# Fitting a nanobody to a DUF3343 protein

Acidic side chains, exposed backbone and hydrophobic groups lie close together at this site on a DUF3343 domain-containing protein from Tissierellia. A binder has to cover the greasy parts of a helix and a strand while replacing the hydrogen bonds that nearby polar groups make with water. Every structure and binding outcome here is computed, and none is measured.

Target sequence: MEFDCIITFDTMSYVLKFEKVLKQNNIKVQLKPVPREFSSSCGTCGAIYSEDLEKALSICKSEKIRYDEIFQLNK

Starting nanobody: QVQLQESGGGLVQPGGSLRLSCAASGSISSLSTVGWYRQPPGKQREWVATINRSGYINYADSVKGRFAISRDNAKNTVYLQMNDLKPEDTAVYYCNAVAYGDTSWGQGTQVTVSS

In silico complex, binder last:
């Protein structure tokens, strides 16, 4: 069972809030270093399942969490 | 929420090619990702390809080397070039776009690969 979606953020504050609110909503999330092949202002990203992406992004909008990029990974 | 409209589907013989288009009602340069999914007869919708805002592209293993996703920001259109088509590529193809906080799906375009 592997996370297949990575979301990057502009600041560490946003990625920490992202983790907090997703956990509050029972959405599995793991903070990870941003892979070398991706560029990002914050060196930490959130990894989730792609099936949770729509809900996760809706939460970002309601919580005013600005994300940067979304990478869907090969499974 | 952006509106998406697919086109370019049809009936082709095995080994043939089709180019699908996904026209967006707004600027695609601000979208986080745009991608293609497909739903084969009697099966669940499955991921095919995505291109993110920075231009990072990824493909499902089943289509690598045969399909190519691209975009034209000036025309607000994303394309899926499908080459060397096989009967198992038969499906309704859907365009999907992700913007800040929202997702959108097109209505789908039928691709049938049959001799």
């Amino acid at each position: 069972m592997e996370f297949d979606c990575i979301i990057t953020f502009d600041t560490m504050s946003y990625v920490l809030k992202f983790e907090k609110v997703l956990k509050q909503n029972n959405i599995k999330v793991q903070l990870k270093p941003v892979p070398r092949e991706f560029s990002s202002s914050c060196g930490t990203c959130g990894a989730i399942y792609s099936e949770d992406l729509e809900k996760a992004l809706s939460i970002c909008k309601s919580e005013k969490i600005r994300y940067d990029e979304i990478f869907q990974l090969n499974k | 929420q952006v509106q998406l409209q697919e086109s370019g589907g049809g009936l082709v013989q095995p080994g043939g090619s089709l180019r699908l288009s996904c026209a967006a009602s707004g600027s695609i340069s601000s979208l986080s990702t745009v991608g293609w999914y497909r739903q084969p007869p009697g099966k669940q919708r499955e991921w095919v390809a995505t291109i993110n805002r920075s231009g990072y592209i990824n493909y499902a293993d089943s289509v690598k080397g045969r399909f190519a996703i691209s975009r034209d920001n000036a025309k607000n259109t994303v394309y899926l070039q499908m080459n060397d088509l096989k009967p198992e590529d038969t499906a309704v193809y859907y365009c999907n776009a992700v913007a800040y906080g929202d997702t959108s799906w097109g209505q789908g375009t039928q691709v049938t690969v049959s001799s």

Numbering runs sequentially along each chain, without an antibody scheme. Each design mutates the parent, the best nanobody so far.

## Design 1: Arg53 to Tyr, Tyr56 to Phe

In the binder's CDR2, Arg53 forms salt bridges with target Asp68 and Glu69, while Tyr56 rests against target Phe38 and Phe71. Modeling suggests that the mutated binder loses affinity, so the parent stays. No reliable pose emerges. Losing the positive charge is a plausible cause, though the missing hydroxyl at 56 could also matter.

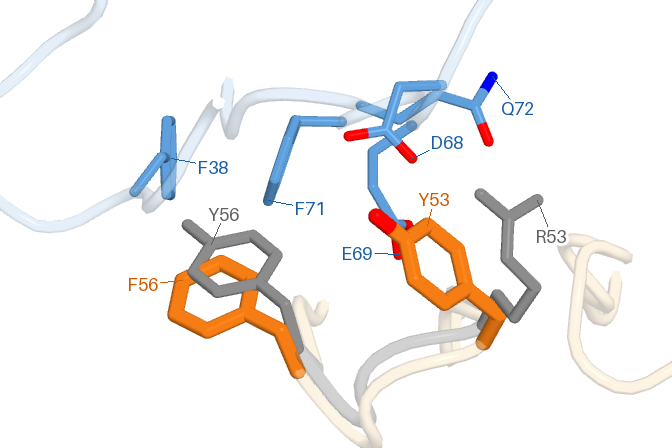
Arg53 to Tyr and Tyr56 to Phe on the parent's pose, with old side chains gray, new ones orange, and target residues including Phe38, Asp68, Glu69 and Phe71 blue. These views use one predicted model apiece and draw its polar contacts as dashes; the description keeps to bonds found in a majority of the models.

## Design 2: Ser32 to Leu, Gly101 to Leu

Ser32 in CDR1 grazes target Tyr67 and Ile70, and the backbone of Gly101 in CDR3 hydrogen-bonds to that tyrosine. Of the two designs, the parent is the better predicted binder. The variant's placement is uncertain, perhaps because one or both leucines are too bulky.

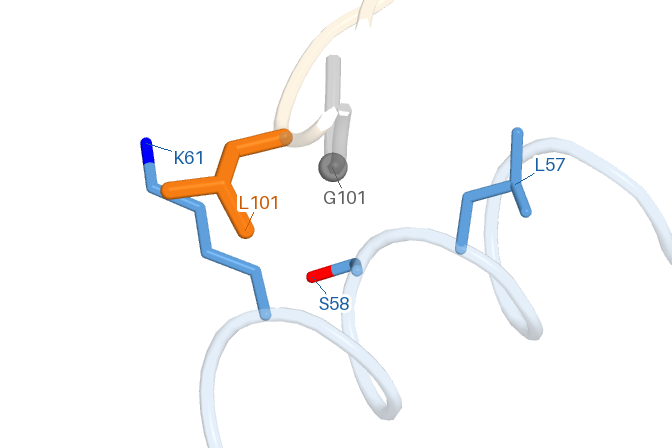
Gly101 to Leu on the parent's pose, near target Leu57, Ser58 and Lys61.

## Design 3: Asn52 to His, Val98 to Thr

Asn52 in CDR2 hydrogen-bonds to target Glu69 and the Ile70 backbone, while Val98 in CDR3 touches target Leu57. Introducing these mutations is expected to lower binding. No clear pose results. Histidine may miss the amide's bonding geometry, and threonine may be too polar for a hydrophobic neighbor.

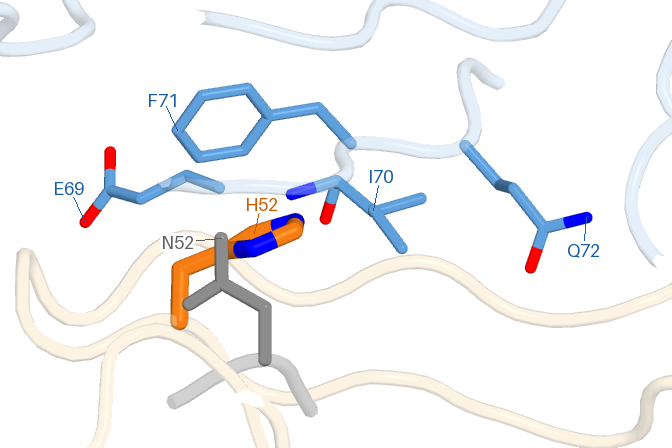
Asn52 to His beside target Glu69 through Gln72.

## Design 4: Ser32 to Ile, Ser54 to Asp

Both serines make only light contact, Ser32 with target Tyr67 and Ile70, and CDR2's Ser54 with target Glu69. Replacing them decreases predicted affinity. The binding mode is unresolved, but an aspartate beside a target glutamate could be repelled.

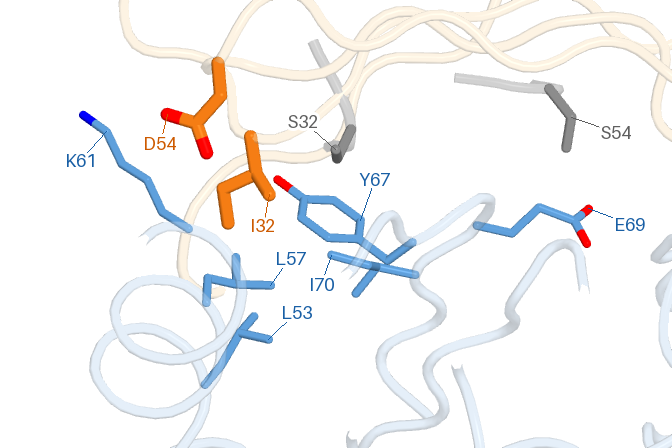
Ser32 to Ile and Ser54 to Asp, with target Tyr67, Glu69 and Ile70.

## Design 5: Tyr56 to Asp, Gly101 to Ser

Binder Tyr56 covers target Phe38 and Phe71, and Gly101 bonds to target Tyr67. Modeling suggests a loss of affinity with this pair. There is no dependable pose, though a carboxylate seems a poor substitute for a ring against two phenylalanines.

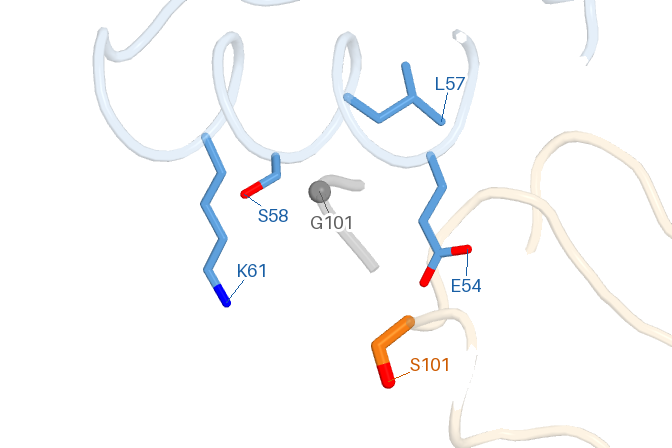
Gly101 to Ser on the parent's pose, near target Glu54, Leu57 and Lys61.

## Design 6: Tyr56 to Val, Tyr100 to Gly

Binder Tyr56 meets the target phenylalanines, while Tyr100 in CDR3 lies against target Lys61 and Ile65 through Tyr67, hydrogen-bonding to the Ile65 backbone. Between parent and variant, predictions favor the parent. The variant cannot be placed reliably, possibly because removing both rings sacrifices too much packing.

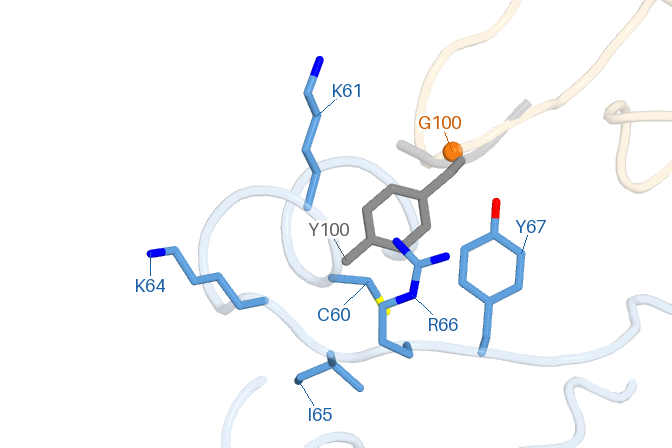
Tyr100 to Gly on the parent's pose, with target Lys61, Ile65, Arg66 and Tyr67.

## Design 7: Ser54 to Ala, Val98 to Phe

Binder Ser54 brushes target Glu69, and Val98 sits against target Leu57. These mutations are expected to weaken binding. The pose is again uncertain. Phenylalanine may crowd the helix, while alanine gives up a potential hydrogen bond.

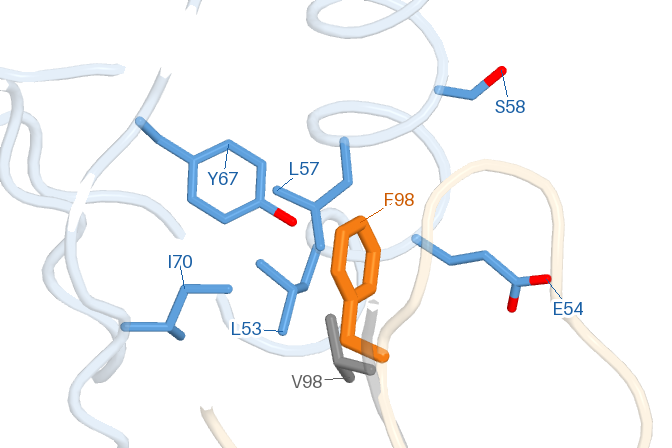
Val98 to Phe on the parent's pose, among target Leu53, Leu57 and Ile70.

## Design 8: Val98 to Ile, Thr103 to Ile

These CDR3 residues face the target helix, Val98 at Leu57 and Thr103 at Glu54. Introducing two isoleucines leaves predicted affinity about the same, and the parent stays. Both keep their contacts, with Ile98 also reaching target Ile70 and Ile103 reaching target Leu57. The contacts do not explain why the extra packing brings no gain.

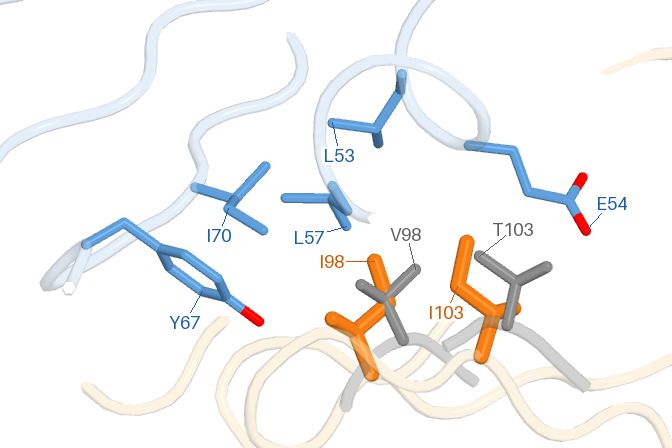
Val98 to Ile and Thr103 to Ile, with target Glu54, Leu57 and Ile70.

## Design 9: Tyr56 to Val, Tyr100 to Gln

Binder Tyr56 contacts target Phe38 and Phe71, and Tyr100 lies along target Lys61 and Ile65 through Tyr67. Modeling suggests that this variant loses affinity. It has no trustworthy pose. Valine at 56, shared with design 6, is a suspect but is not tested alone.

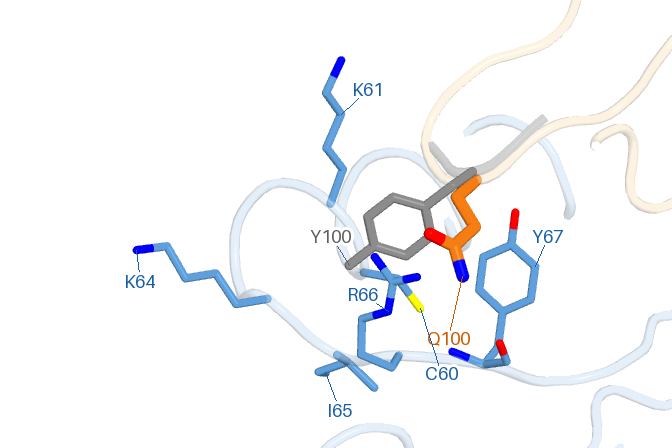
Tyr100 to Gln on the parent's pose, near target Lys61, Ile65 and Tyr67.

## Design 10: Ser32 to Tyr, Arg53 to Tyr

Binder Ser32 skims target Tyr67 and Ile70, while Arg53 pairs with target Asp68 and Glu69. The better predicted binder of the two is the parent. As in design 1, the pose is unresolved and lost salt bridges may be responsible, although bulk at 32 could contribute.

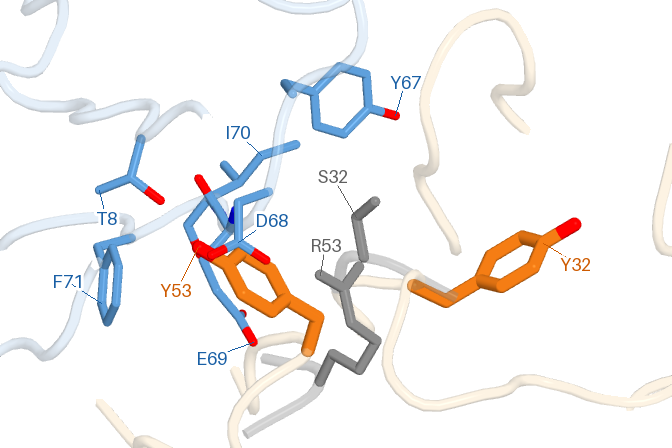
Ser32 to Tyr and Arg53 to Tyr on the parent's pose, along target Tyr67 through Phe71.

## Design 11: Ser32 to Asp, Tyr100 to Arg

Binder Ser32 only grazes target Tyr67 and Ile70, whereas Tyr100 packs broadly against target Lys61 and Ile65 through Tyr67. Introducing this pair is expected to raise binding greatly, and the variant becomes the parent.

Asp32 hydrogen-bonds to target Tyr67 and packs against it, and binder Asp61 gains a backbone hydrogen bond with target Lys75. Arg100 makes only glancing contact with target Lys61 and Tyr67, so the old ring appears dispensable here. Aspartate, a good hydrogen-bond acceptor, may explain the gain, but the two mutations cannot be separated.

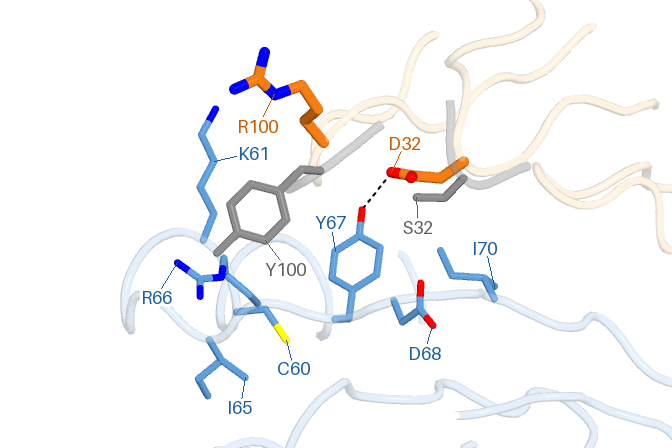
Ser32 to Asp and Tyr100 to Arg, with target Lys61, Arg66 and Tyr67.

## Design 12: Gly101 to Ala, Thr103 to Val

Binder Gly101 offers its backbone to target Tyr67, and Thr103 leans on target Glu54. The mutations increase predicted affinity, and both carry forward.

Ala101 keeps the hydrogen bond and adds packing against target Leu57 and Lys61, while Val103 still touches target Glu54. A methyl group may fill space that suits neither bulky leucine nor polar serine, though each of these substitutions comes with a second mutation.

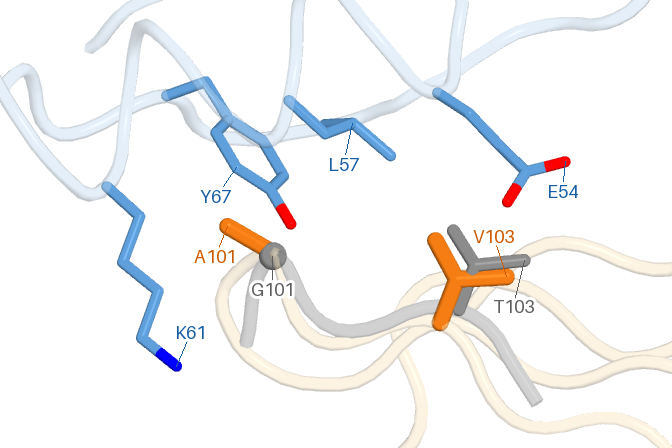
Gly101 to Ala and Thr103 to Val, with target Glu54, Leu57, Lys61 and Tyr67.

## Design 13: Asn58 to Ile, Val103 to Tyr

Asn58 in CDR2 hydrogen-bonds to the target's Gln72 backbone and touches its Leu73 and Asn74. Binder Val103 meets target Glu54. Modeling suggests a large loss of affinity, so the parent stays. No convincing pose remains. Isoleucine's side chain cannot make that hydrogen bond and tyrosine may crowd the helix, so either could be responsible.

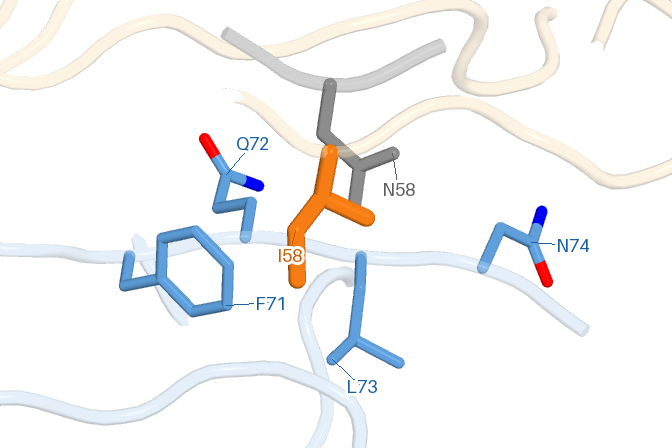
Asn58 to Ile beside target Phe71 through Asn74.

## Design 14: Ile28 to Val, Thr33 to Leu

In CDR1, Ile28 has no consistent target contact, and Thr33 rests on target Ile70. Of parent and variant, the variant is the better predicted binder and takes over.

Val28 also lacks steady contact, and Leu33 just brushes target Leu53 and Ile70. Elsewhere, binder Thr50 and Tyr56 gain packing on target Gln72 and Leu73 respectively, while binder Trp47 and Asp61 lose contacts. The binder may settle differently, but the contacts offer no clear explanation.

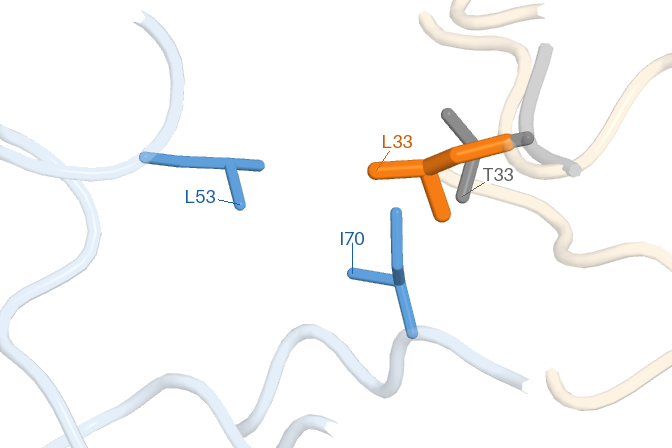
Thr33 to Leu near target Leu53 and Ile70.

## Design 15: Val98 to Ile, Ala99 to Leu

In this parent's CDR3, Val98 touches target Leu57 and Ile70, and Ala99 has no stable contact. Introducing the pair is expected to raise binding, and both mutations are kept.

Ile98 additionally reaches target Leu53, Leu99 grazes target Tyr67, and framework Trp105 gains a hydrogen bond to target Glu54. Fuller hydrophobic packing may help. However, Ile98 brings no gain in design 8, so any benefit may depend on the accompanying mutations.

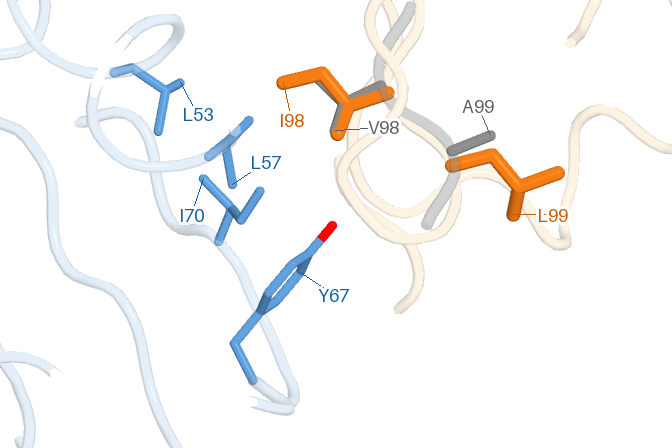
Val98 to Ile and Ala99 to Leu, with target Leu53, Leu57, Tyr67 and Ile70.

## Design 16: Asp32 to Phe, Arg53 to Lys

Binder Asp32 hydrogen-bonds to target Tyr67, and Arg53 bridges target Asp68 and Glu69. These mutations sharply decrease predicted affinity, and the parent stays.

Phe32 packs against target Tyr67 and Asp68 without the hydrogen bond, and Lys53 keeps a salt bridge only to Asp68. Binder Ser54 also loses its hydrogen bond to target Glu69, and binder Arg100 sits near the like-charged target Arg66. The new packing probably cannot repay these polar costs.

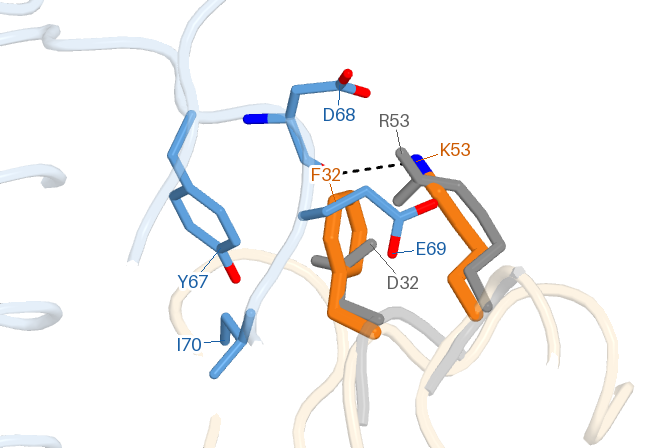
Asp32 to Phe and Arg53 to Lys beside target Tyr67 through Ile70.

## The resulting nanobody

Design 15 is the best overall, with far better predicted binding than the start. It carries Ile28 to Val, Ser32 to Asp, Thr33 to Leu, Val98 to Ile, Ala99 to Leu, Tyr100 to Arg, Gly101 to Ala and Thr103 to Val.

Final sequence: QVQLQESGGGLVQPGGSLRLSCAASGSVSSLDLVGWYRQPPGKQREWVATINRSGYINYADSVKGRFAISRDNAKNTVYLQMNDLKPEDTAVYYCNAILRADVSWGQGTQVTVSS

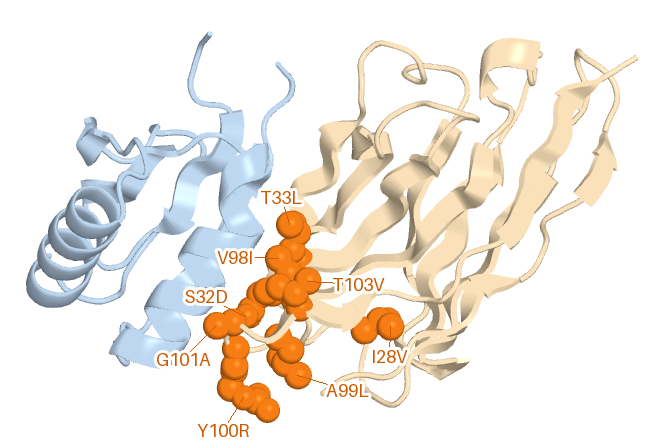
The final complex, with the target pale blue, the binder pale orange and mutated side chains as orange spheres.

## What this target wants

Along the target strand, the predictions favor keeping CDR2 intact: Arg53 for target Asp68 and Glu69, Ser54 for target Glu69, the amides of Asn52 and Asn58 for exposed backbone, and aromatic Tyr56 for target Phe38 and Phe71. At binder position 32, they favor a small acceptor, aspartate, facing target Tyr67.

Against the helix, they favor modest aliphatic side chains in the binder, namely Ile98, Ala101 and Val103, alongside Asp102 pairing with target Lys61 and Trp105 bonding to target Glu54. Binder position 100 need not be aromatic.

Because the mutations come in pairs, single-position lessons remain inferences. Still, the predictions disfavor large hydrophobic residues at binder positions 32 and 101, rings at 98 and 103, and trading away CDR2's charge, hydrogen bonds or aromatic packing.